The starting design is an 85-residue helical minibinder, modelled with its second and third helices, and the loop that follows them, lying against a bacterial four helix bundle protein.

Target: MSTKRFQELQVYQLSEQLADDIWKIVDGWHFFAKDTIGKQIVRSADSIGANIAEGFGRGSYQENKRFVKIARGSLNETQHWLRRAYTRNLLTTEQINSILIIINELAPKLNSYLNSIGNLPNDKSQMTND

Starting binder: EEEEEEYTEEEKEEIEELIKEYEEALKKGDFSKANKALLKLQKITKKSKKAQKKFKAFVNAYLATPPGQISGEKAVELVKSYLAQ

Structure prediction before any mutation:
Amino acid sequence: MSTKRFQELQVYQLSEQLADDIWKIVDGWHFFAKDTIGKQIVRSADSIGANIAEGFGRGSYQENKRFVKIARGSLNETQHWLRRAYTRNLLTTEQINSILIIINELAPKLNSYLNSIGNLPNDKSQMTND
Amino acid sequence: EEEEEEYTEEEKEEIEELIKEYEEALKKGDFSKANKALLKLQKITKKSKKAQKKFKAFVNAYLATPPGQISGEKAVELVKSYLAQ
Repeated sequence: MSTKRFQELQVYQLSEQLADDIWKIVDGWHFFAKDTIGKQIVRSADSIGANIAEGFGRGSYQENKRFVKIARGSLNETQHWLRRAYTRNLLTTEQINSILIIINELAPKLNSYLNSIGNLPNDKSQMTND
Repeated sequence: EEEEEEYTEEEKEEIEELIKEYEEALKKGDFSKANKALLKLQKITKKSKKAQKKFKAFVNAYLATPPGQISGEKAVELVKSYLAQ
């Protein structure tokens, strides 16, 4: 079965779940944290799915791979801000553990997705070879 | 001068069992079970501010490893380094 919409991708669904969980956590932070680190982590988390979606819509495998690499960079940045938030007592251990369950699944799947672009059976979303 | 808080023999045995559970869960890729073992370890370390500081340092070290690159061996090394005594 071919993937016809980026919303069907597991990496996209996991990125949405991650970003939504981070949003809910940040929404409960006091103003200074929301206005500083909160803006940064929400932006980086939302960028993961946004870049997956944009790459999926591009007209070549090379461009799709490029945006998936940007999404991977945004995942790294999101983990950076999680570490800073945890250090600053903005995350409970329960909250960080729930987020890590998602990251531990998303990170290897994002790498697998990147490596699969142009090699999938019935991959018709990007038909050009650069 | 910081106060040190000694684990009881029962607590030391529980820590060792939880570290083993953590390692076994990571080998199977069962991150939910691995995280449950860590939460139980955290409860044991709440005995003092020194123990809580050690647990926080462990989480910080874990989060410094790039996503998807932490091996089971590395994760166990971190737990032993920060939480086992």

On the binder's helix 2, F31, N35 and Q42 meet the target's N104, N97 and T93. Helix 3 sets V59 against the target's Y86, Y62 against L100, and L63 among Q79, R83, I96 and L100. In the loop, P67 rests on the target's L75, N76, Q79 and I103. All mutations are in the binder. The structures and effects described here come from computation, so they are plausible predictions that no measurement has checked.

What happens with F31Y, written here as F31→Y, together with N35→R and A64→M?

Prediction: The candidate scores far below the starting design. The original residues touch the target's N104, N97 and R83, respectively, and the mutant cannot be placed reliably. All three side chains grow, so crowding is possible, but none can be singled out.

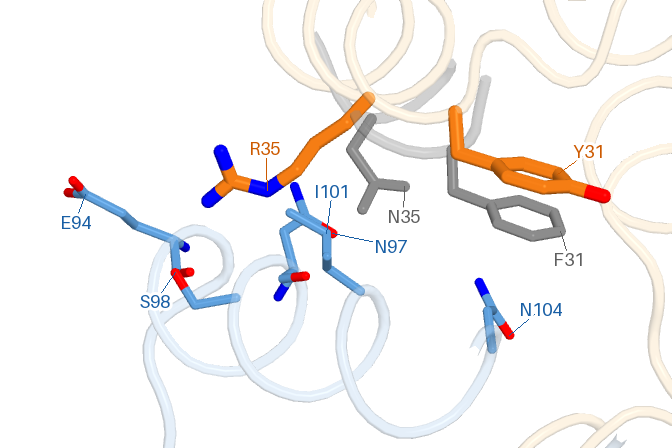
N35→R and F31→Y near target N97, I101 and N104, laid on the earlier pose, with old side chains gray, new ones orange and target residues blue. Here and below, any dashes link polar atoms that lie close in one sampled model; the description keeps to bonds found in a majority of the models.

How do L39→W and N60→I fare?

Prediction: Binding is expected to be weaker. W39 packs on the target's E94 and N97, which leucine only grazed. I60 gains packing on Y86, but its hydrocarbon side chain cannot keep asparagine's hydrogen bond to T87. The binder's Q42 also loses its bond to T93. These polar losses may outweigh the gains, even a new salt bridge from binder K46 to target E94.

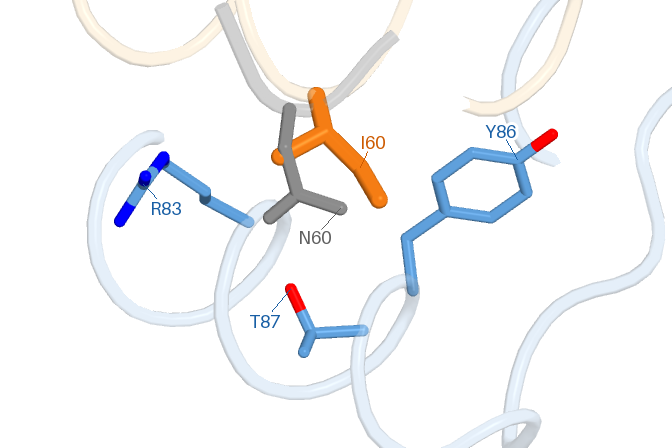
N60→I beside target R83, Y86 and T87.

What if the loop takes P66→R and P67→S?

Prediction: Affinity decreases in the model, and the pose becomes uncertain. P66 hardly reaches the target's Q79, whereas P67 packs on the patch around L75 and I103. Proline restricts the backbone, so replacing both may loosen the loop as well as remove packing.

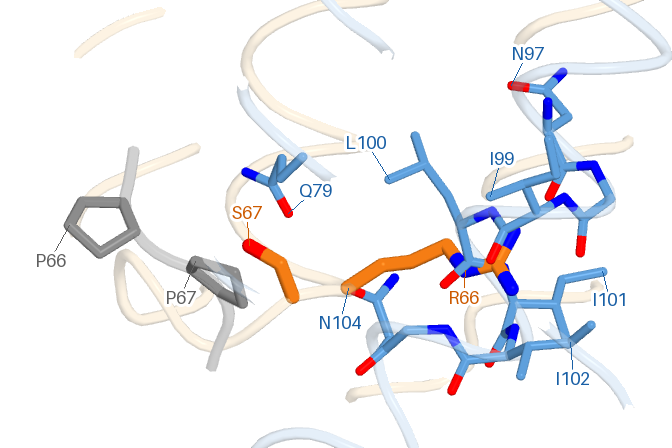
P66→R and P67→S with target Q79 and N97 through N104, on the earlier pose.

Where do Q42→K and K56→L lead?

Prediction: The pair is predicted to be very damaging. Q42 hydrogen-bonds to the target's T93, while K56 lies along Y86 and bonds to N89. Leucine lacks the polar tip for that bond, though with no dependable pose the cause stays open.

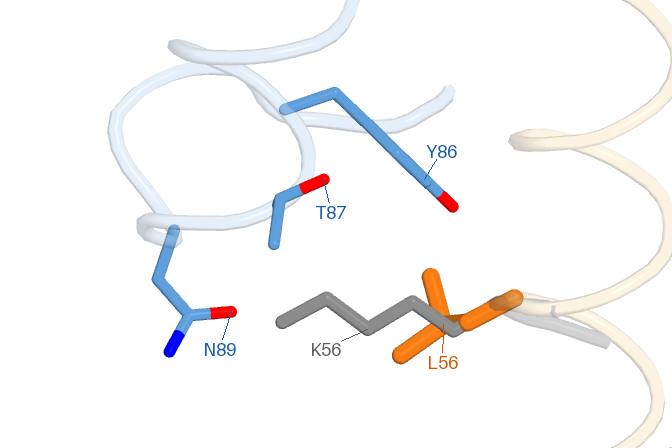
K56→L near target Y86, T87 and N89, on the earlier pose.

And Y62→K with A64→W?

Prediction: This candidate scores far below the start and finds no settled position. Lysine replaces an aromatic ring on the target's hydrophobic L100 with a flexible, charged chain, and tryptophan adds great bulk beside R83. Either could be responsible.

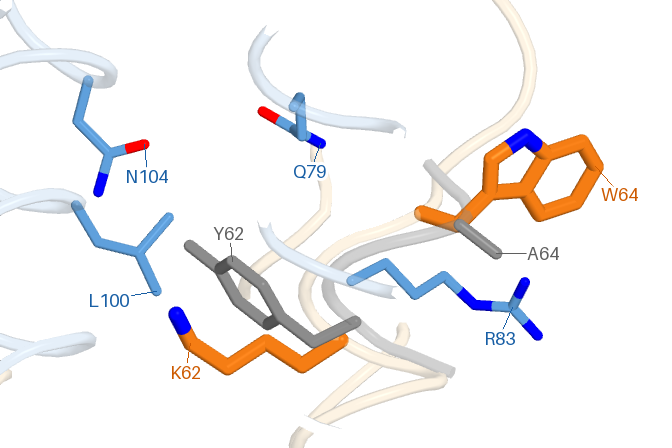
Y62→K and A64→W near target Q79, R83, L100 and N104, on the earlier pose.

What do Q42→Y and V59→M do?

Prediction: They are expected to enhance affinity. Y42 gives up the hydrogen bond to the target's T93 but still packs there. Methionine, longer than valine, keeps Y86 and reaches I96 and L100. The binder's F31 adds contact with E105, and L63 with Y86. Fuller hydrophobic packing may explain the gain, and both mutations carry forward in the best design so far.

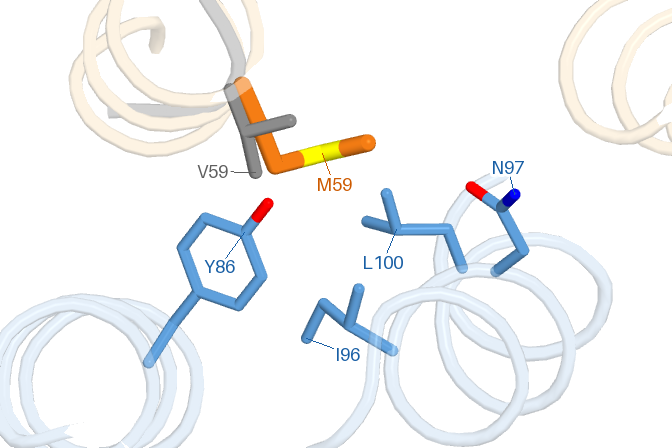
V59→M among target Y86, I96 and L100.

How does that design respond to Y62→I and P67→L?

Prediction: Modelled binding is much weaker. Y62, which now both packs on the target's L100 and hydrogen-bonds to N104, becomes an isoleucine that merely brushes Q79. L67 touches Q79 and A107 but leaves L75, N76 and I103. Both replacements are hydrophobic, which suggests that shape matters here as well as greasiness.

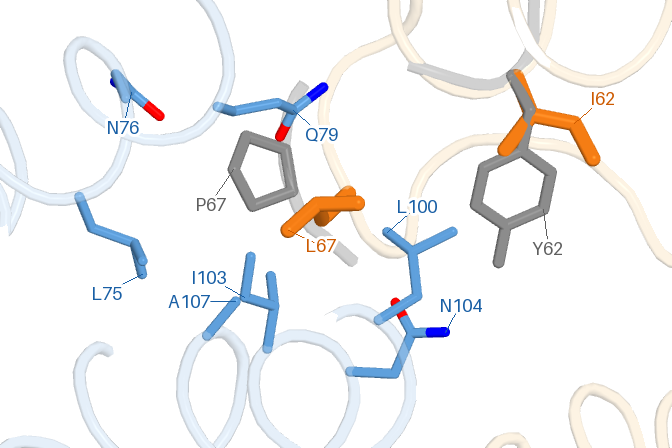
P67→L and Y62→I with target L75, Q79, L100 and N104.

What about F31→Y, A64→S and G72→N?

Prediction: The candidate scores above the best design so far and replaces it. Y31 stays on the target's N104 but leaves E105, S64 makes less contact with R83 than alanine did, and position 72 has no steady partner before or after. The binder's N60 also loses a backbone hydrogen bond with R83. The contacts do not explain this gain.

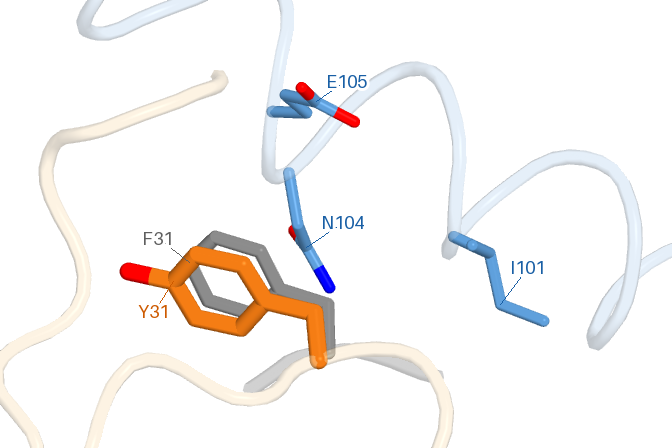
F31→Y beside target I101, N104 and E105.

With those three in place, what comes of N35→D and N60→I?

Prediction: Expected affinity decreases sharply, and no trustworthy complex emerges. N35 has been packing on the target's N97 and I101, with a backbone hydrogen bond to N97. Aspartate keeps its shape but adds a negative charge. Isoleucine again removes the group at 60 that bonds to T87, a loss shared by both unfavorable candidates carrying it.

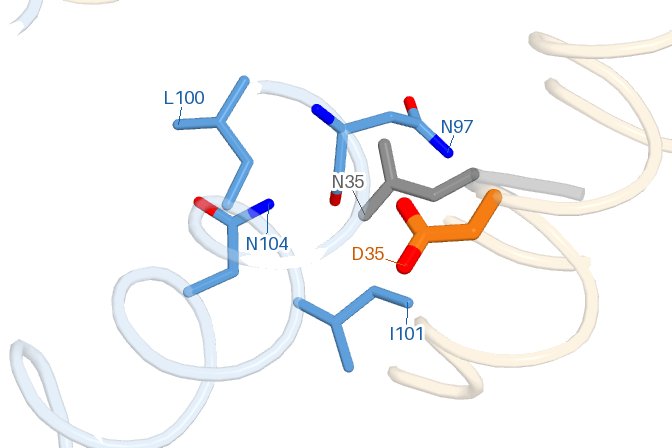
N35→D near target N97, I101 and N104, on the earlier pose.

Suppose N35→D comes with Y62→F instead?

Prediction: This too is predicted to be highly damaging, with the binder's placement unresolved. Phenylalanine keeps the ring that covers the target's L100 but lacks the hydroxyl that can bond to N104. Because D35 appears in both this candidate and the previous one, its effect cannot be separated from those of its partners.

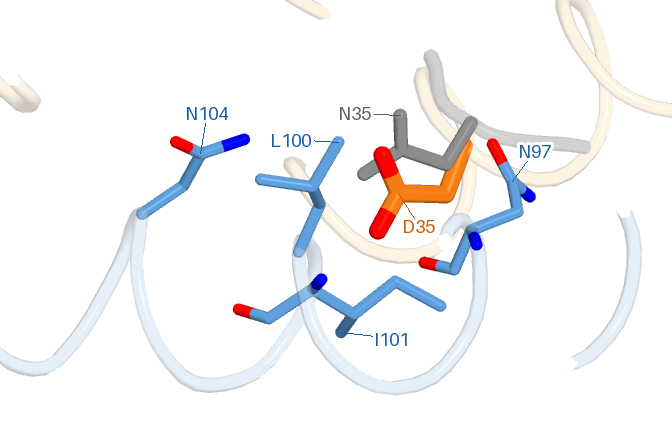
N35→D with target N97, L100, I101 and N104, on the earlier pose.

What is the effect of Y31→L and N35→I on helix 2?

Prediction: The pair is expected to reduce affinity greatly. L31 still touches the target's N104 and I35 still touches I101, but position 35 loses N97, and the binder's K56 loses a hydrogen bond to the T87 backbone. Aliphatic side chains may fit this largely polar stretch poorly.

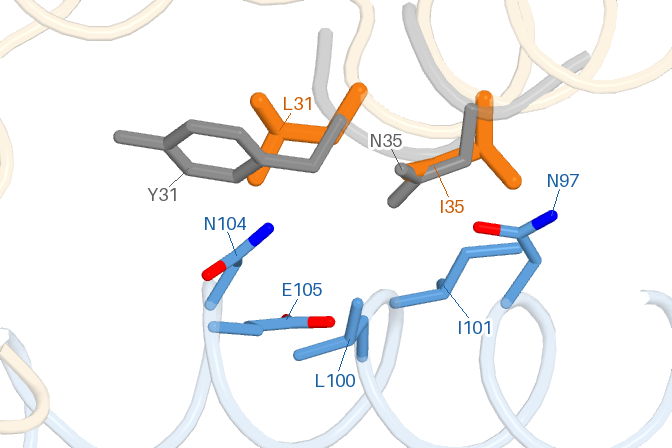
N35→I and Y31→L facing target N97, I101 and N104.

How do L39→H and P66→Y compare?

Prediction: They score far below the best design so far. L39 packs on the target's E94, and P66 only skims Q79. Such modest contacts do little to explain why the model can no longer place the binder, though losing proline might alter the loop.

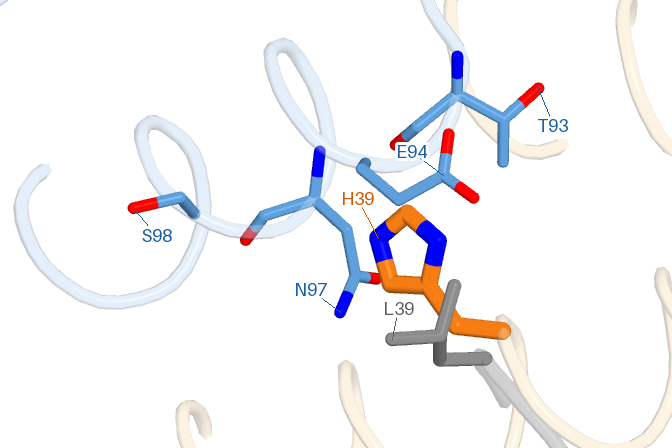
L39→H near target T93, E94 and N97, on the earlier pose.

What follows from M59→G and L63→Q on helix 3?

Prediction: Computed binding is far weaker, and the pose is unreliable. Both original residues cover the target's Y86, I96 and L100, with L63 also reaching Q79 and R83. Glycine removes a side chain and tends to destabilize helices, while glutamine puts an amide into a hydrophobic patch. Together they probably hollow out the center of the interface.

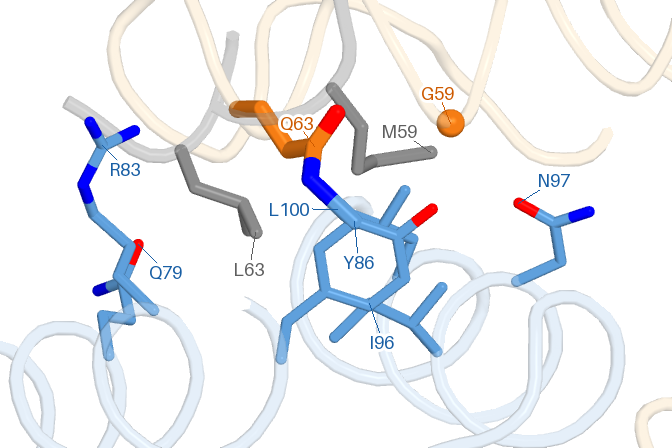
L63→Q and M59→G with target Q79, R83, Y86, I96 and L100.

What would Y31→V and Y42→K bring?

Prediction: A large drop in expected affinity, with no convincing docked arrangement. The tyrosines rest on the target's N104 and T93. Valine may be too short to fill the place of the ring at 31. Lysine at 42 has now appeared in two unfavorable candidates, though never alone.

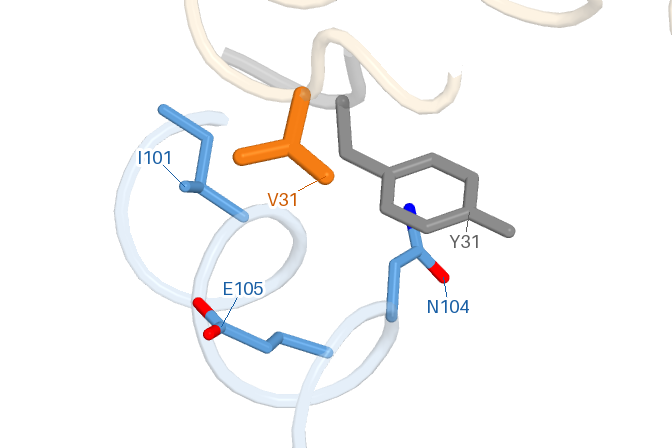
Y31→V near target I101, N104 and E105, on the earlier pose.

What happens with L39→N and M59→V?

Prediction: Affinity increases greatly in the model, and both mutations are kept. N39 trades packing on the target's E94 for a hydrogen bond to N97. V59, the starting residue restored, holds Y86 and I96 but lets go of L100. Helix 2 rearranges its contacts: L38 gains N97 as N35 leaves it, and Y31 moves from N104 to I101 and E105. The new amide pairing is a plausible source of the gain, and methionine's reach appears dispensable here.

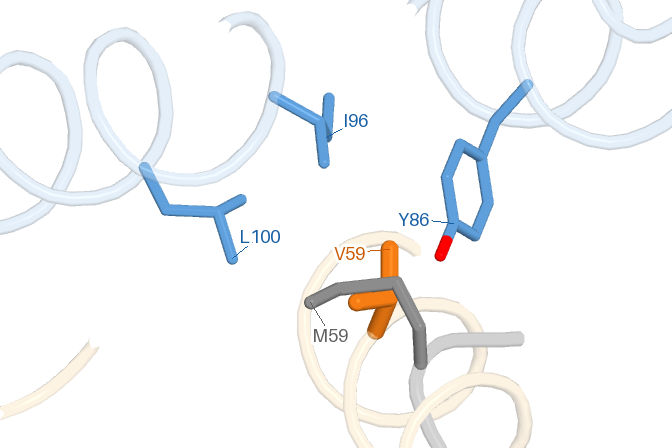
M59→V beside target Y86, I96 and L100.

How does this design take N39→V, Y62→F and I70→T?

Prediction: The candidate scores far below it and lacks a credible pose. Valine cannot make the side-chain bond to the target's N97. Phenylalanine drops the hydroxyl from a tyrosine that now bonds to N104 and to the backbone at L100 and N104. Threonine offers A107 less hydrophobic surface. Any of these could contribute.

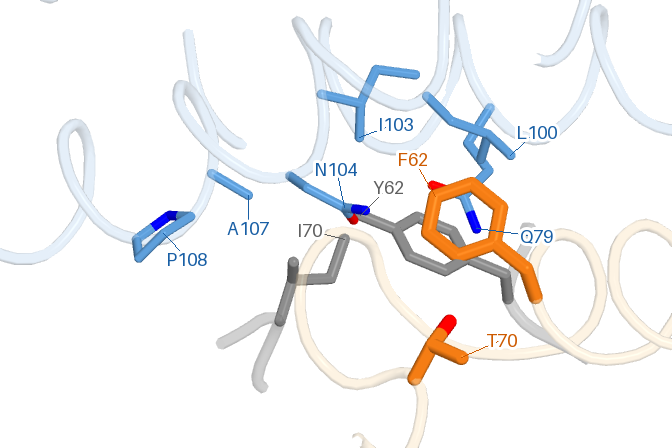
Y62→F and I70→T near target L100, N104 and A107, on the earlier pose.

And what of N35→D with Y42→A?

Prediction: The pair is predicted to be advantageous and is kept. D35 packs on the target's I101 just as asparagine did. A42 gives up tyrosine's packing on T93 and E94, only grazing T93 and N97. The binder's P67 gains Q79, while L63 loses I96. These contacts offer no clear reason for the gain. Aspartate's earlier poor showings may reflect its partner mutations, or the fact that position 35 was then engaged with N97.

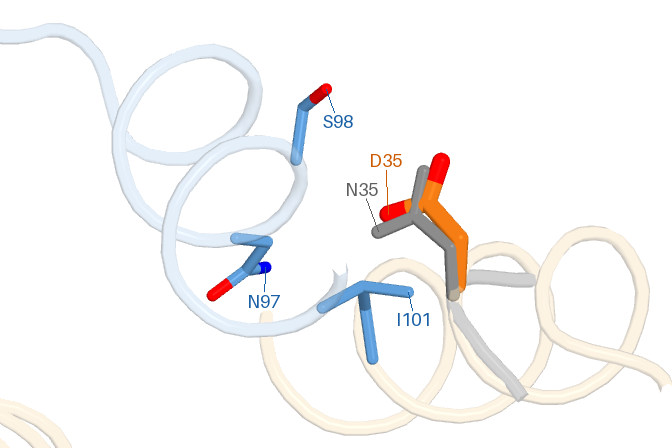
N35→D beside target N97, S98 and I101.

That candidate is the best overall, scoring far above the start with a confidently modelled interface. It carries F31→Y, N35→D, L39→N, Q42→A, A64→S and G72→N, and its N72 now hydrogen-bonds to the target's N104.

Final binder: EEEEEEYTEEEKEEIEELIKEYEEALKKGDYSKADKALNKLAKITKKSKKAQKKFKAFVNAYLSTPPGQISNEKAVELVKSYLAQ

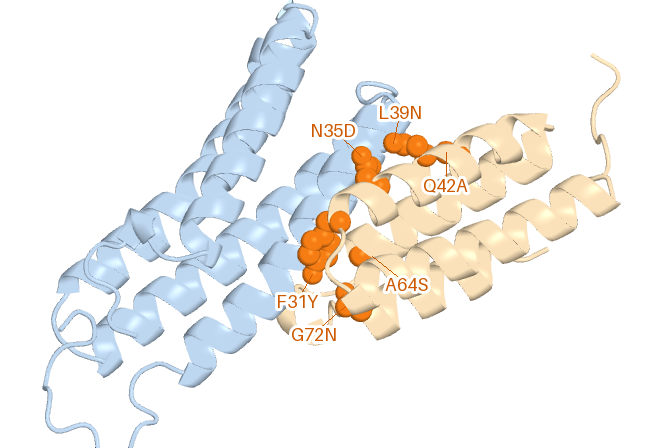
The final complex, with the target pale blue, the binder pale orange and side chains that differ from the start as orange spheres.

What, then, does this target want? The predictions favor a hydrophobic center on the binder's helix 3, with valine or methionine at 59 against the target's Y86 and I96, and L63 against L82, R83 and L100. Beside them they favor tyrosine at 62, its ring on L100 and its hydroxyl available to N104, and a loop that keeps its prolines, with P67 on L75, N76 and Q79. K56 on Y86 and a polar N60 also look worth preserving.

On helix 2, the favored pattern is an aromatic residue at 31 over the target's I101 and E105, asparagine at 39 bonding to N97, and a compact polar residue at 35. Position 42 can be as small as alanine. The predictions disfavor lysine at 42, aliphatic residues at 31, isoleucine at 35 or 60, bulk at 64, glycine or glutamine in the hydrophobic center, and every replacement tried for Y62. Since the mutations always came in groups, each of these preferences remains an inference.